# Editing a minibinder against a PaaI-like thioesterase

The target is an acyl-coenzyme A thioesterase PaaI-like protein from an unclassified Paraburkholderia.

Target sequence: MTIDPEHPLMEAIRQHPLHIALGRQSVRAAGGEAWIEARVGELTVNAYGRTHSTFLTTFMDMAAFAASLSLLPASRKASTFDAHYSMMNGSKQGDDVHFYATVIKNSNTLKFVNVTATYTDTLLAQALIVQAVL

Starting binder: DDDEIEAEIAAAPELTEAEKRAVRAFMRHLDRLLAMADDDDTPEEVERVRRLMFNLIVGPLKEANR

Computed backbone of the complex, before any changes:
Amino acid sequence: MTIDPEHPLMEAIRQHPLHIALGRQSVRAAGGEAWIEARVGELTVNAYGRTHSTFLTTFMDMAAFAASLSLLPASRKASTFDAHYSMMNGSKQGDDVHFYATVIKNSNTLKFVNVTATYTDTLLAQALIVQAVL
Amino acid sequence: DDDEIEAEIAAAPELTEAEKRAVRAFMRHLDRLLAMADDDDTPEEVERVRRLMFNLIVGPLKEANR
Repeated sequence: MTIDPEHPLMEAIRQHPLHIALGRQSVRAAGGEAWIEARVGELTVNAYGRTHSTFLTTFMDMAAFAASLSLLPASRKASTFDAHYSMMNGSKQGDDVHFYATVIKNSNTLKFVNVTATYTDTLLAQALIVQAVL
Repeated sequence: DDDEIEAEIAAAPELTEAEKRAVRAFMRHLDRLLAMADDDDTPEEVERVRRLMFNLIVGPLKEANR
């Protein structure tokens, strides 16, 4: 028997030109978990030298999506139904931010995904992202 | 209603009244989403998720306010 392939939309995630331009370095997902590394760059800092919140929300959303896809067959997909973000700390240009998503509740119709964004030992943001199964 | 999380919110000296209101609003929102889930989860599993999300939201607030 072959090893189950990853969800086909994972390649679309890896090749998304906006995410690459925003500094995404890697993405992987398996078993209801996902990991994204992204580097804060010139496009993702504001005039005050702080990371734009959209850097954080973009990759938290994508981590949750990748985690959900890892629990779905190739014929099914997910879409964000609801998201709640808490932004706690800032980051700066050059920082490698780690996004970790885990499906904490998995039902037939909804996946509840916890996502954290961290730099070293500092929690930058946390989200609860609920995805509808389509 | 044996809501241990509400008792913790009410008694949290580290949180402002505005923060307590925000945490309560988040917990109400979470409860609505949990009620929409199509599953057979036990009350214990639902409470595990509620506790996890509460701790993840409140912990950083308490630390920031020390």

All structures and binding outcomes here are computer predictions, not measurements.

## The binder's second and third helices

What do p.His29Ser in helix 2 and p.Val49Tyr, p.Ile57Tyr and p.Pro60Phe in helix 3 do for a starting binder with no reliable placement on the target?

Prediction: The score is essentially unchanged. Even with added aromatic surface, the placement stays uncertain, and the start remains the running best.

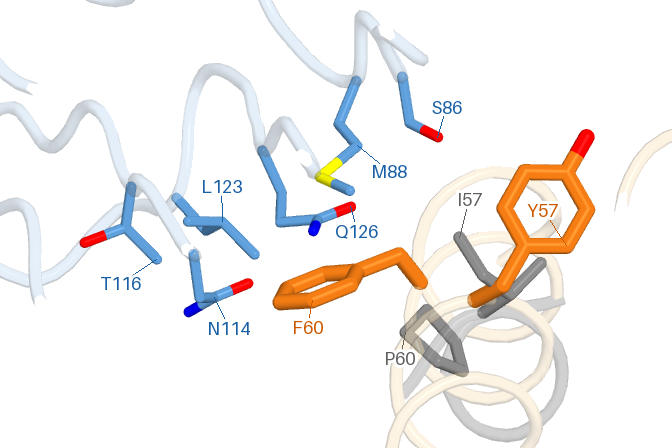
Binder edits p.Pro60Phe and p.Ile57Tyr by target Ser86, Leu123 and Gln126, with the old binder overlaid on the new pose (old side chains gray, new orange, target blue). In every panel, a dashed line is a polar contact in that particular model; the text counts only contacts that most of the models share.

What about replacing leucines, again without known contacts, through p.Leu30Phe, p.Leu33Ile, p.Leu52Val and p.Leu56Arg?

Prediction: The variant performs about the same in silico. It also lacks a dependable pose and is set aside.

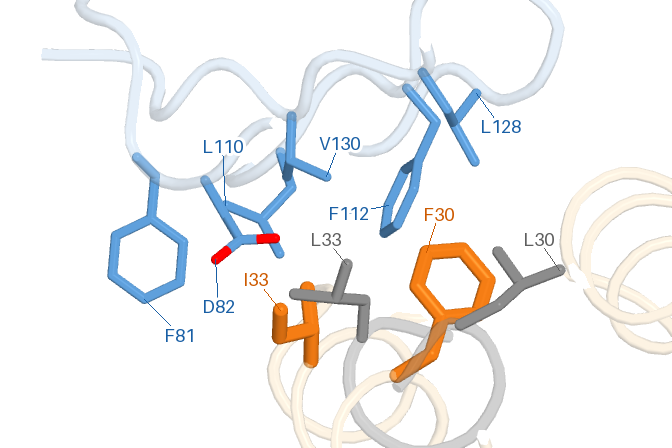
Binder edits p.Leu33Ile and p.Leu30Phe by target Phe81, Phe112 and Leu128.

How does the unplaced starting binder respond to p.Ala22Asn, p.Phe26His, p.Met36Leu and p.Glu63Arg?

Prediction: The modelled interface improves greatly, making this the running best. The binder now has a defined pose: its Leu36 backbone hydrogen-bonds to target Thr109, His26 grazes target His84, Arg63 grazes target Met88, and Asn22 has no lasting partner. These light contacts neither explain the gain nor single out an edit.

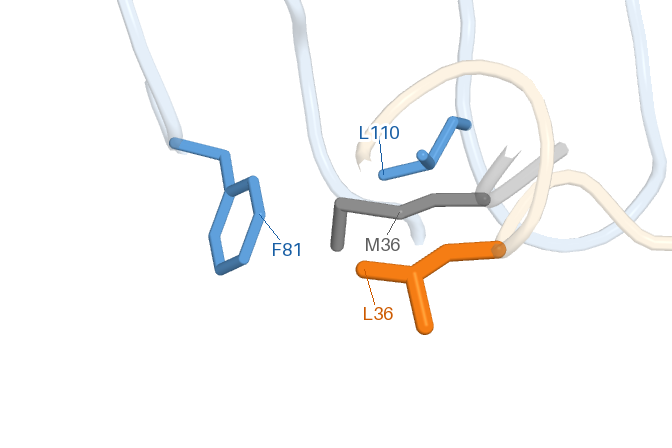
Binder edit p.Met36Leu by target Phe81 and Leu110.

## The target's strands and neighboring loop

Binder Leu33 rests on target Phe81, Asp82 and Phe112, and Leu52 on target Asn114, Gln126 and Leu128. Binder Asp38 and Val46 meet target Thr109 and Lys105, respectively. What follows from p.Leu33Trp, p.Asp38Asn, p.Val46Glu and p.Leu52His?

Prediction: The variant is inferior by the score. The pose shifts, and binder Trp33 adds target Val130 and a hydrogen bond to Asp82, while His52 moves to target Ile104. Binder Asn38 and Glu46 lose contact, which may outweigh the extra packing.

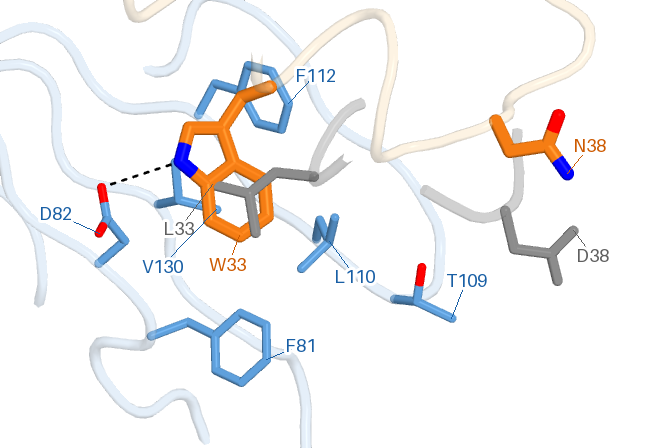
Binder edits p.Leu33Trp and p.Asp38Asn by target Asp82, Thr109 and Phe112.

Binder Leu56 lies against target His84, Ser86 and Gln126 to Leu128, while binder Asp41 has no regular partner. How do p.Asp41Asn and p.Leu56Asn fare?

Prediction: They are predicted to weaken binding greatly, and no reliable pose remains. This pose may depend on leucine's nonpolar surface.

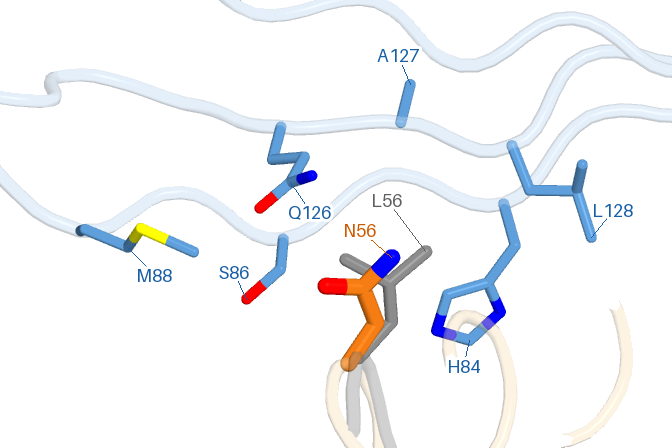
Binder edit p.Leu56Asn, overlaid on the earlier pose, by target His84, Gln126 and Leu128.

What if p.Leu56Asn, at that same patch, comes with p.Ala64Ser, where alanine has no stable contact?

Prediction: The variant underperforms badly in silico. Binder Asn56 hydrogen-bonds to target Ser86 and Gln126, and Ser64 stays free. Packing on target Leu128 by binder residues 49 and 56 disappears, and the polar bonds apparently do not compensate here.

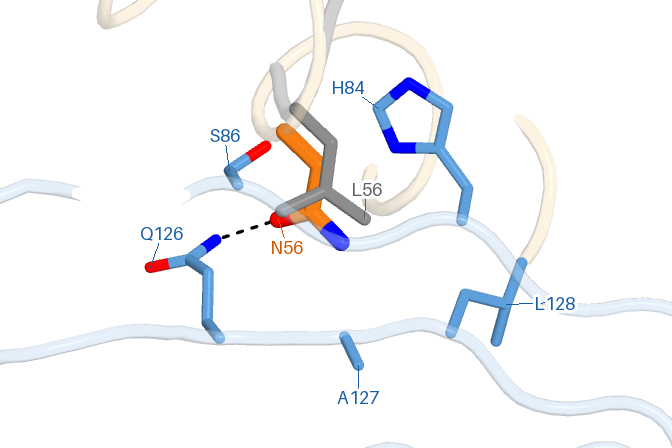
Binder edit p.Leu56Asn by target Ser86, Gln126 and Leu128.

Binder Leu34 sits on target Lys105 and Phe112, Ala37 skims the target's Ser107 loop, Asp38 bonds to target Thr109, and Arg63 brushes target Met88. What comes of p.Leu34Ile, p.Ala37Val, p.Asp38Asn and p.Arg63Leu?

Prediction: The modelled interface deteriorates. Binder Val37 settles on target Ser107 and Leu110, but Ile34 keeps only target Phe112 and Leu63 has no partner. Both backbone bonds to target Thr109 vanish, plausibly loosening the hold on that loop.

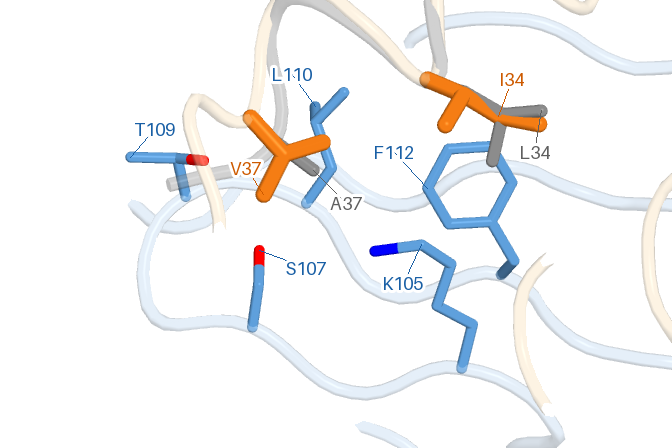
Binder edits p.Ala37Val and p.Leu34Ile by target Lys105, Leu110 and Phe112.

Binder Leu33 covers target Phe81 and Phe112, Leu36 bonds to target Thr109, Leu56 covers target His84 and Leu128, and Ile57 grazes that histidine. What is the effect of p.Leu33Ala, p.Leu36Phe, p.Leu56Ile and p.Ile57Val?

Prediction: Computed binding weakens sharply, and the placement becomes uncertain. Alanine at binder position 33 probably leaves the aromatic patch poorly filled, though any of the edits could contribute.

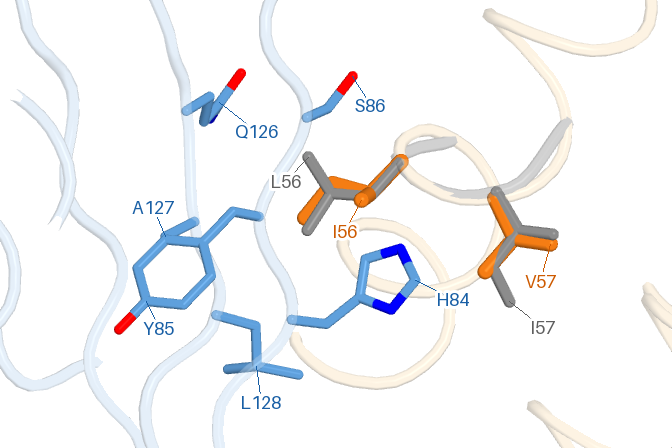
Binder edits p.Leu56Ile and p.Ile57Val, overlaid on the earlier pose, by target His84 and Leu128.

Binder His26 brushes target His84, His29 hydrogen-bonds to target Asp82, Leu36 bonds to target Thr109, and Leu52 leans on target Leu128 and its neighbors. What happens with p.His26Tyr, p.His29Arg, p.Leu36Met and p.Leu52Ala?

Prediction: The variant is far inferior by the score, with no trustworthy pose. Shortening binder Leu52 may remove needed packing, but its role is not isolated.

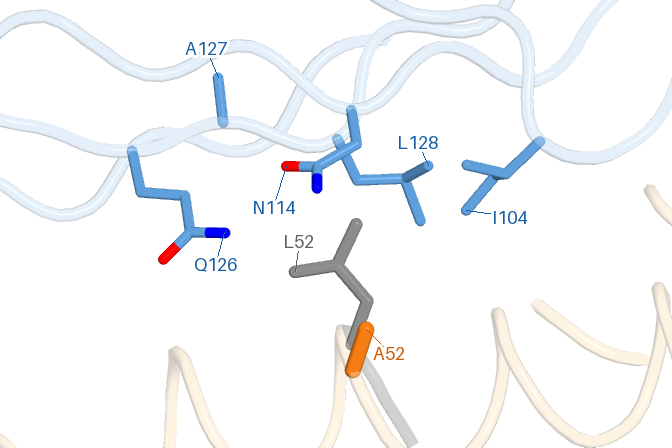
Binder edit p.Leu52Ala, overlaid on the earlier pose, by target Asn114, Gln126 and Leu128.

Binder Asp38 holds target Thr109 and Leu56 lies over target Leu128, while Pro60 and Arg63 skim target Ser86 and Met88. How do p.Asp38Met, p.Leu56Ala, p.Pro60Gly and p.Arg63Gln compare?

Prediction: The modelled interface deteriorates severely and loses its defined pose. Less nonpolar bulk and a more flexible helix 3 are possible causes.

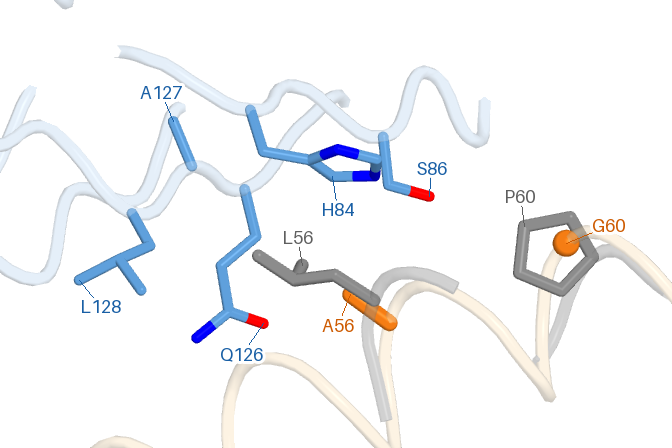
Binder edits p.Leu56Ala and p.Pro60Gly, overlaid on the earlier pose, by target His84, Ser86 and Leu128.

## Around target Lys105 and His84

Binder Thr42 just reaches target Lys105, and Ile57 just reaches target His84. What does trimming them with p.Thr42Ser and p.Ile57Val do?

Prediction: The pair is predicted to strengthen binding and joins the running best. The same faint contacts persist, leaving the gain unexplained.

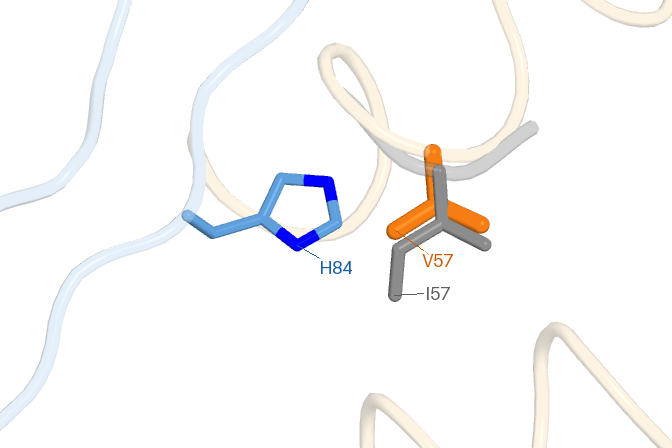
Binder edit p.Ile57Val by target His84.

Binder Leu56 still spans target His84 to Leu128, and Ala64 is still free. How do p.Leu56Asn and p.Ala64Ser fare on this background?

Prediction: The variant is much inferior by the score. Binder Asn56 again bonds to target Ser86 and Gln126 but leaves Leu128, while binder Arg48 releases target Ile104. Lost packing is again a likely cost.

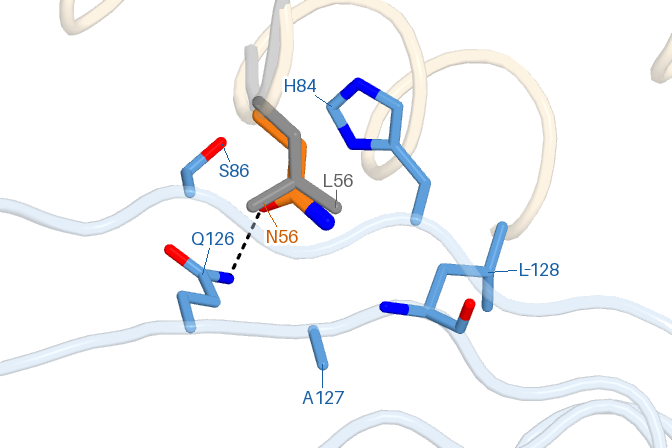
Binder edit p.Leu56Asn by target His84, Ser86 and Gln126.

Binder Leu30 grazes target Phe112 and Leu128, Asp38 bonds to target Thr109, Arg48 bonds to the target's Ile104 backbone, and Leu52 meets target Asn114, Gln126 and Leu128. What results from p.Leu30Ile, p.Asp38Asn, p.Arg48Phe and p.Leu52Tyr?

Prediction: In silico, the variant underperforms by a wide margin. Binder Ile30 packs more firmly and Tyr52 bonds to the target's Ala127 backbone. However, phenylalanine cannot supply arginine's hydrogen bond, and binder Asn38 lets go of target Thr109; these losses may dominate.

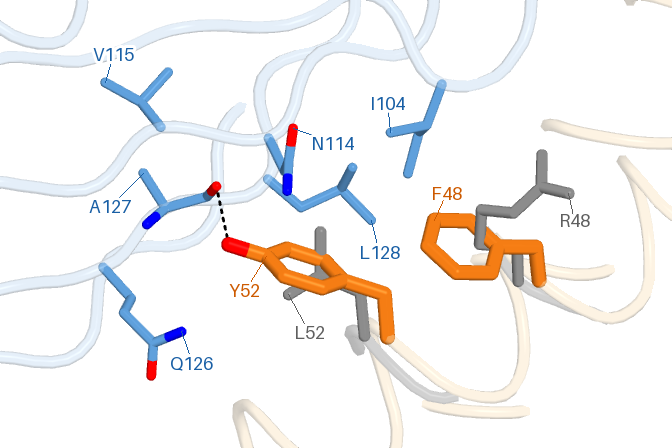
Binder edits p.Leu52Tyr and p.Arg48Phe by target Ile104, Ala127 and Leu128.

Binder Ala37 and Asp38 border target Thr109, Val46 rests on target Lys105, and Val57 brushes target His84. What about p.Ala37Leu, p.Asp38Ser, p.Val46Leu and p.Val57His?

Prediction: Expected binding weakens greatly. In a shifted pose, binder Leu37 reaches target Phe81, Leu110 and Phe112, and His57 bonds to target Gln126. Binder Ser38 only grazes the target, Leu46 disengages, and Leu33 loses target Phe81 and Asp82, perhaps crowded out by Leu37.

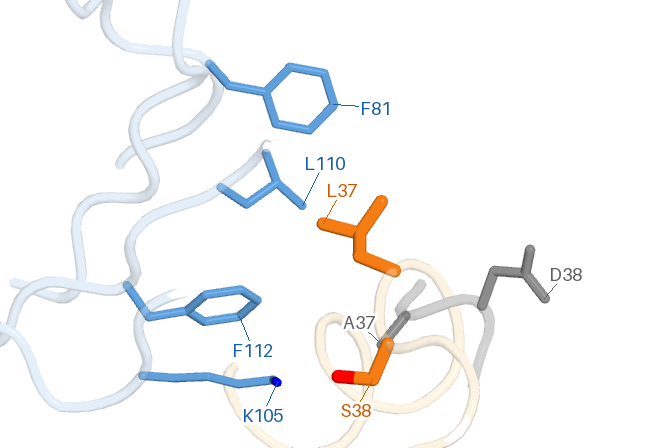
Binder edits p.Ala37Leu and p.Asp38Ser by target Phe81, Lys105 and Phe112, with the old binder overlaid on the new pose.

## Around target Asp82 and Phe112

Binder His29 hydrogen-bonds to target Asp82, and Leu34 rests on target Lys105 and Phe112. How do p.His29Phe and p.Leu34Gly perform?

Prediction: The modelled interface deteriorates. As the pose shifts, binder Phe29 spreads over target Asp82 to His84, Leu128 and Val130, but its ring cannot keep the hydrogen bond. Binder Gly34 hardly reaches target Phe112 and may also destabilize its helix.

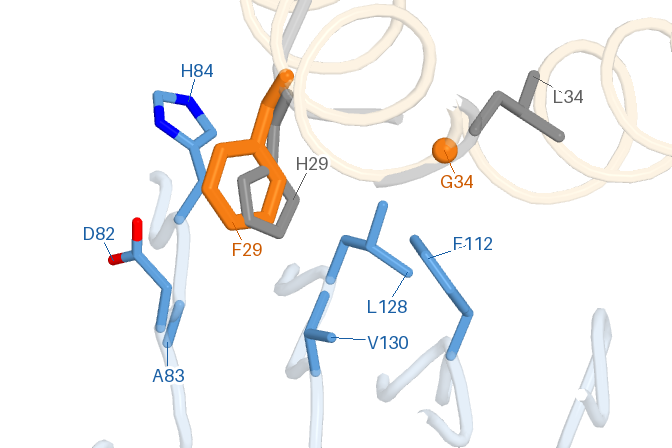
Binder edits p.His29Phe and p.Leu34Gly by target Asp82, His84 and Phe112, with the old binder overlaid on the new pose.

Binder His29 bonds to target Asp82, while Asp39 forms a salt bridge with target Lys105 and touches Ser107. What do p.His29Arg and p.Asp39Pro bring?

Prediction: The variant underperforms heavily in silico, without a reliable pose. Arginine could in principle pair with aspartate, but proline removes a charge partner for the target's lysine and may distort the binder loop.

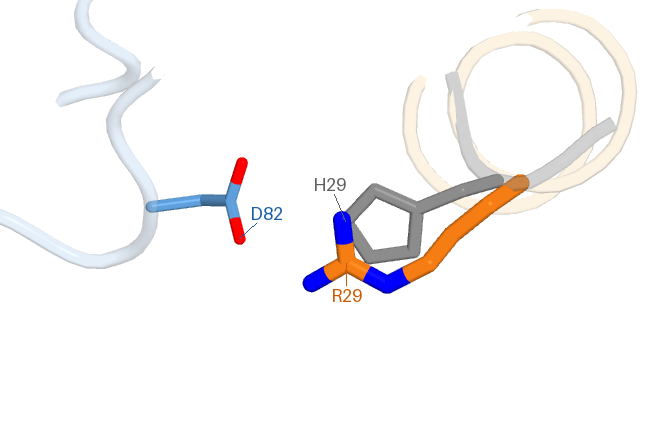
Binder edit p.His29Arg, overlaid on the earlier pose, by target Asp82.

## Helix 3 and its flanking loops

Binder Ala35, late in helix 2, has no regular partner, and Leu56 covers the patch around target His84 and Leu128. What happens when p.Ala35Pro accompanies p.Leu56Asn?

Prediction: This variant is superior by the score and becomes the running best. The pose shifts: binder Asn56 now lies on target Asn114, while binder Asn22 bonds to target Ser86 and Gln126 and His26 packs on target His84. Helix 2 thus takes over much of the leucine's patch, which may be why asparagine is now tolerated. Binder Pro35 makes no steady contact, so any effect is probably through backbone shape.

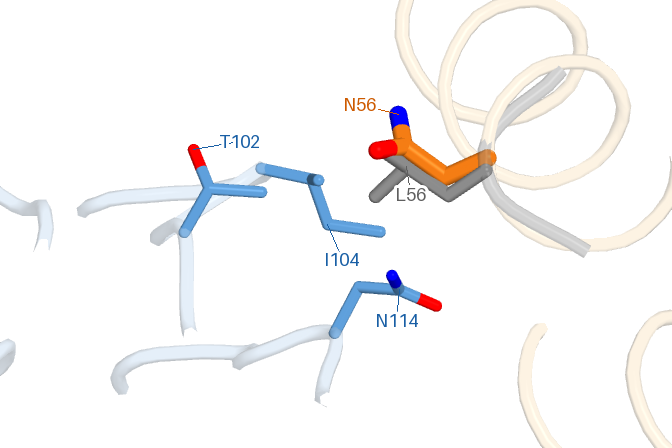
Binder edit p.Leu56Asn by target Thr102, Ile104 and Asn114, with the old binder overlaid on the new pose.

Binder Met27 has no stable contact, Asp41 pairs with target Lys105, Met53 rests on target Ile104 and Leu128, and Ala64 skims target Asp121 and Leu123. What follows from p.Met27Leu, p.Asp41Asn, p.Met53Thr and p.Ala64Ser?

Prediction: The variant outperforms the running best in silico and is kept. Binder Leu27 and Asn41 lack steady partners, and Thr53 only grazes target Ile104. Binder Ser64 packs on target Leu123 and hydrogen-bonds to its backbone, while binder Asp40 gains a backbone bond to target Lys105. These may offset the losses, though no edit is isolated.

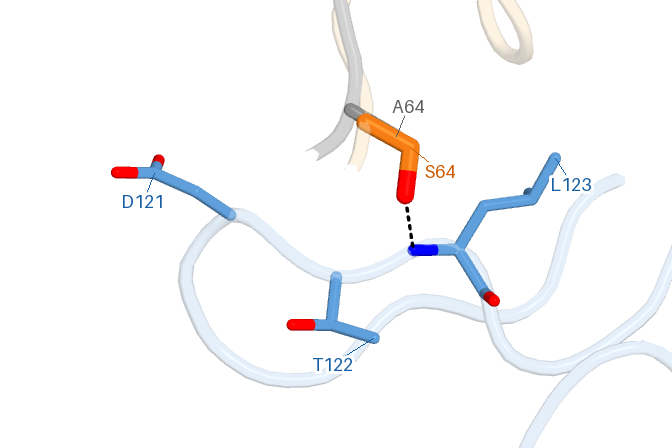
Binder edit p.Ala64Ser by target Asp121, Thr122 and Leu123.

## What this target wants from a binder

That last variant is the overall best, with a confidently modelled interface and far stronger predicted binding than the start.

Final binder: DDDEIEAEIAAAPELTEAEKRNVRAHLRHLDRLLPLADDDNSPEEVERVRRLTFNNVVGPLKRSNR

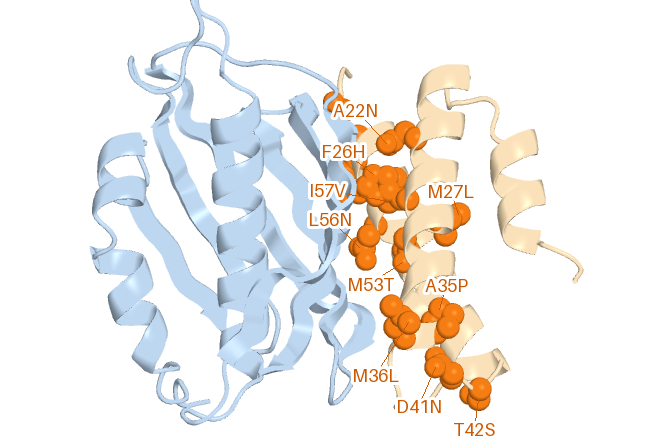
The final complex, with the target pale blue, the binder pale orange and side chains that differ from the start as orange spheres.

The predictions favor nonpolar packing on the target's strands, bordered by polar contacts. Binder leucines 30, 33 and 34 surround target Phe112, while Leu36 meets target Phe81 and Leu52 meets target Ile104. Binder histidines 26 and 29 cover target His84, and hydrogen-bonding side chains at 22 and 26 engage target Ser86.

Complementary charges suit the edges: binder Arg32 pairs with target Asp82, and binder Glu45 with target Lys105. Binder Asp39 holds the target's Ser107 loop, and Pro60, Leu61 and Ser64 gather around target Leu123.

The predictions disfavor combinations that shrink binder leucines 33, 34 or 52, or replace His29, Asp38 or Asp39, although none of these edits is tested alone. Extra bulk is no dependable substitute for lost contacts. Asparagine at binder position 56 is favored only alongside Pro35, in the pose where helix 2 covers target His84, Ser86 and Gln126.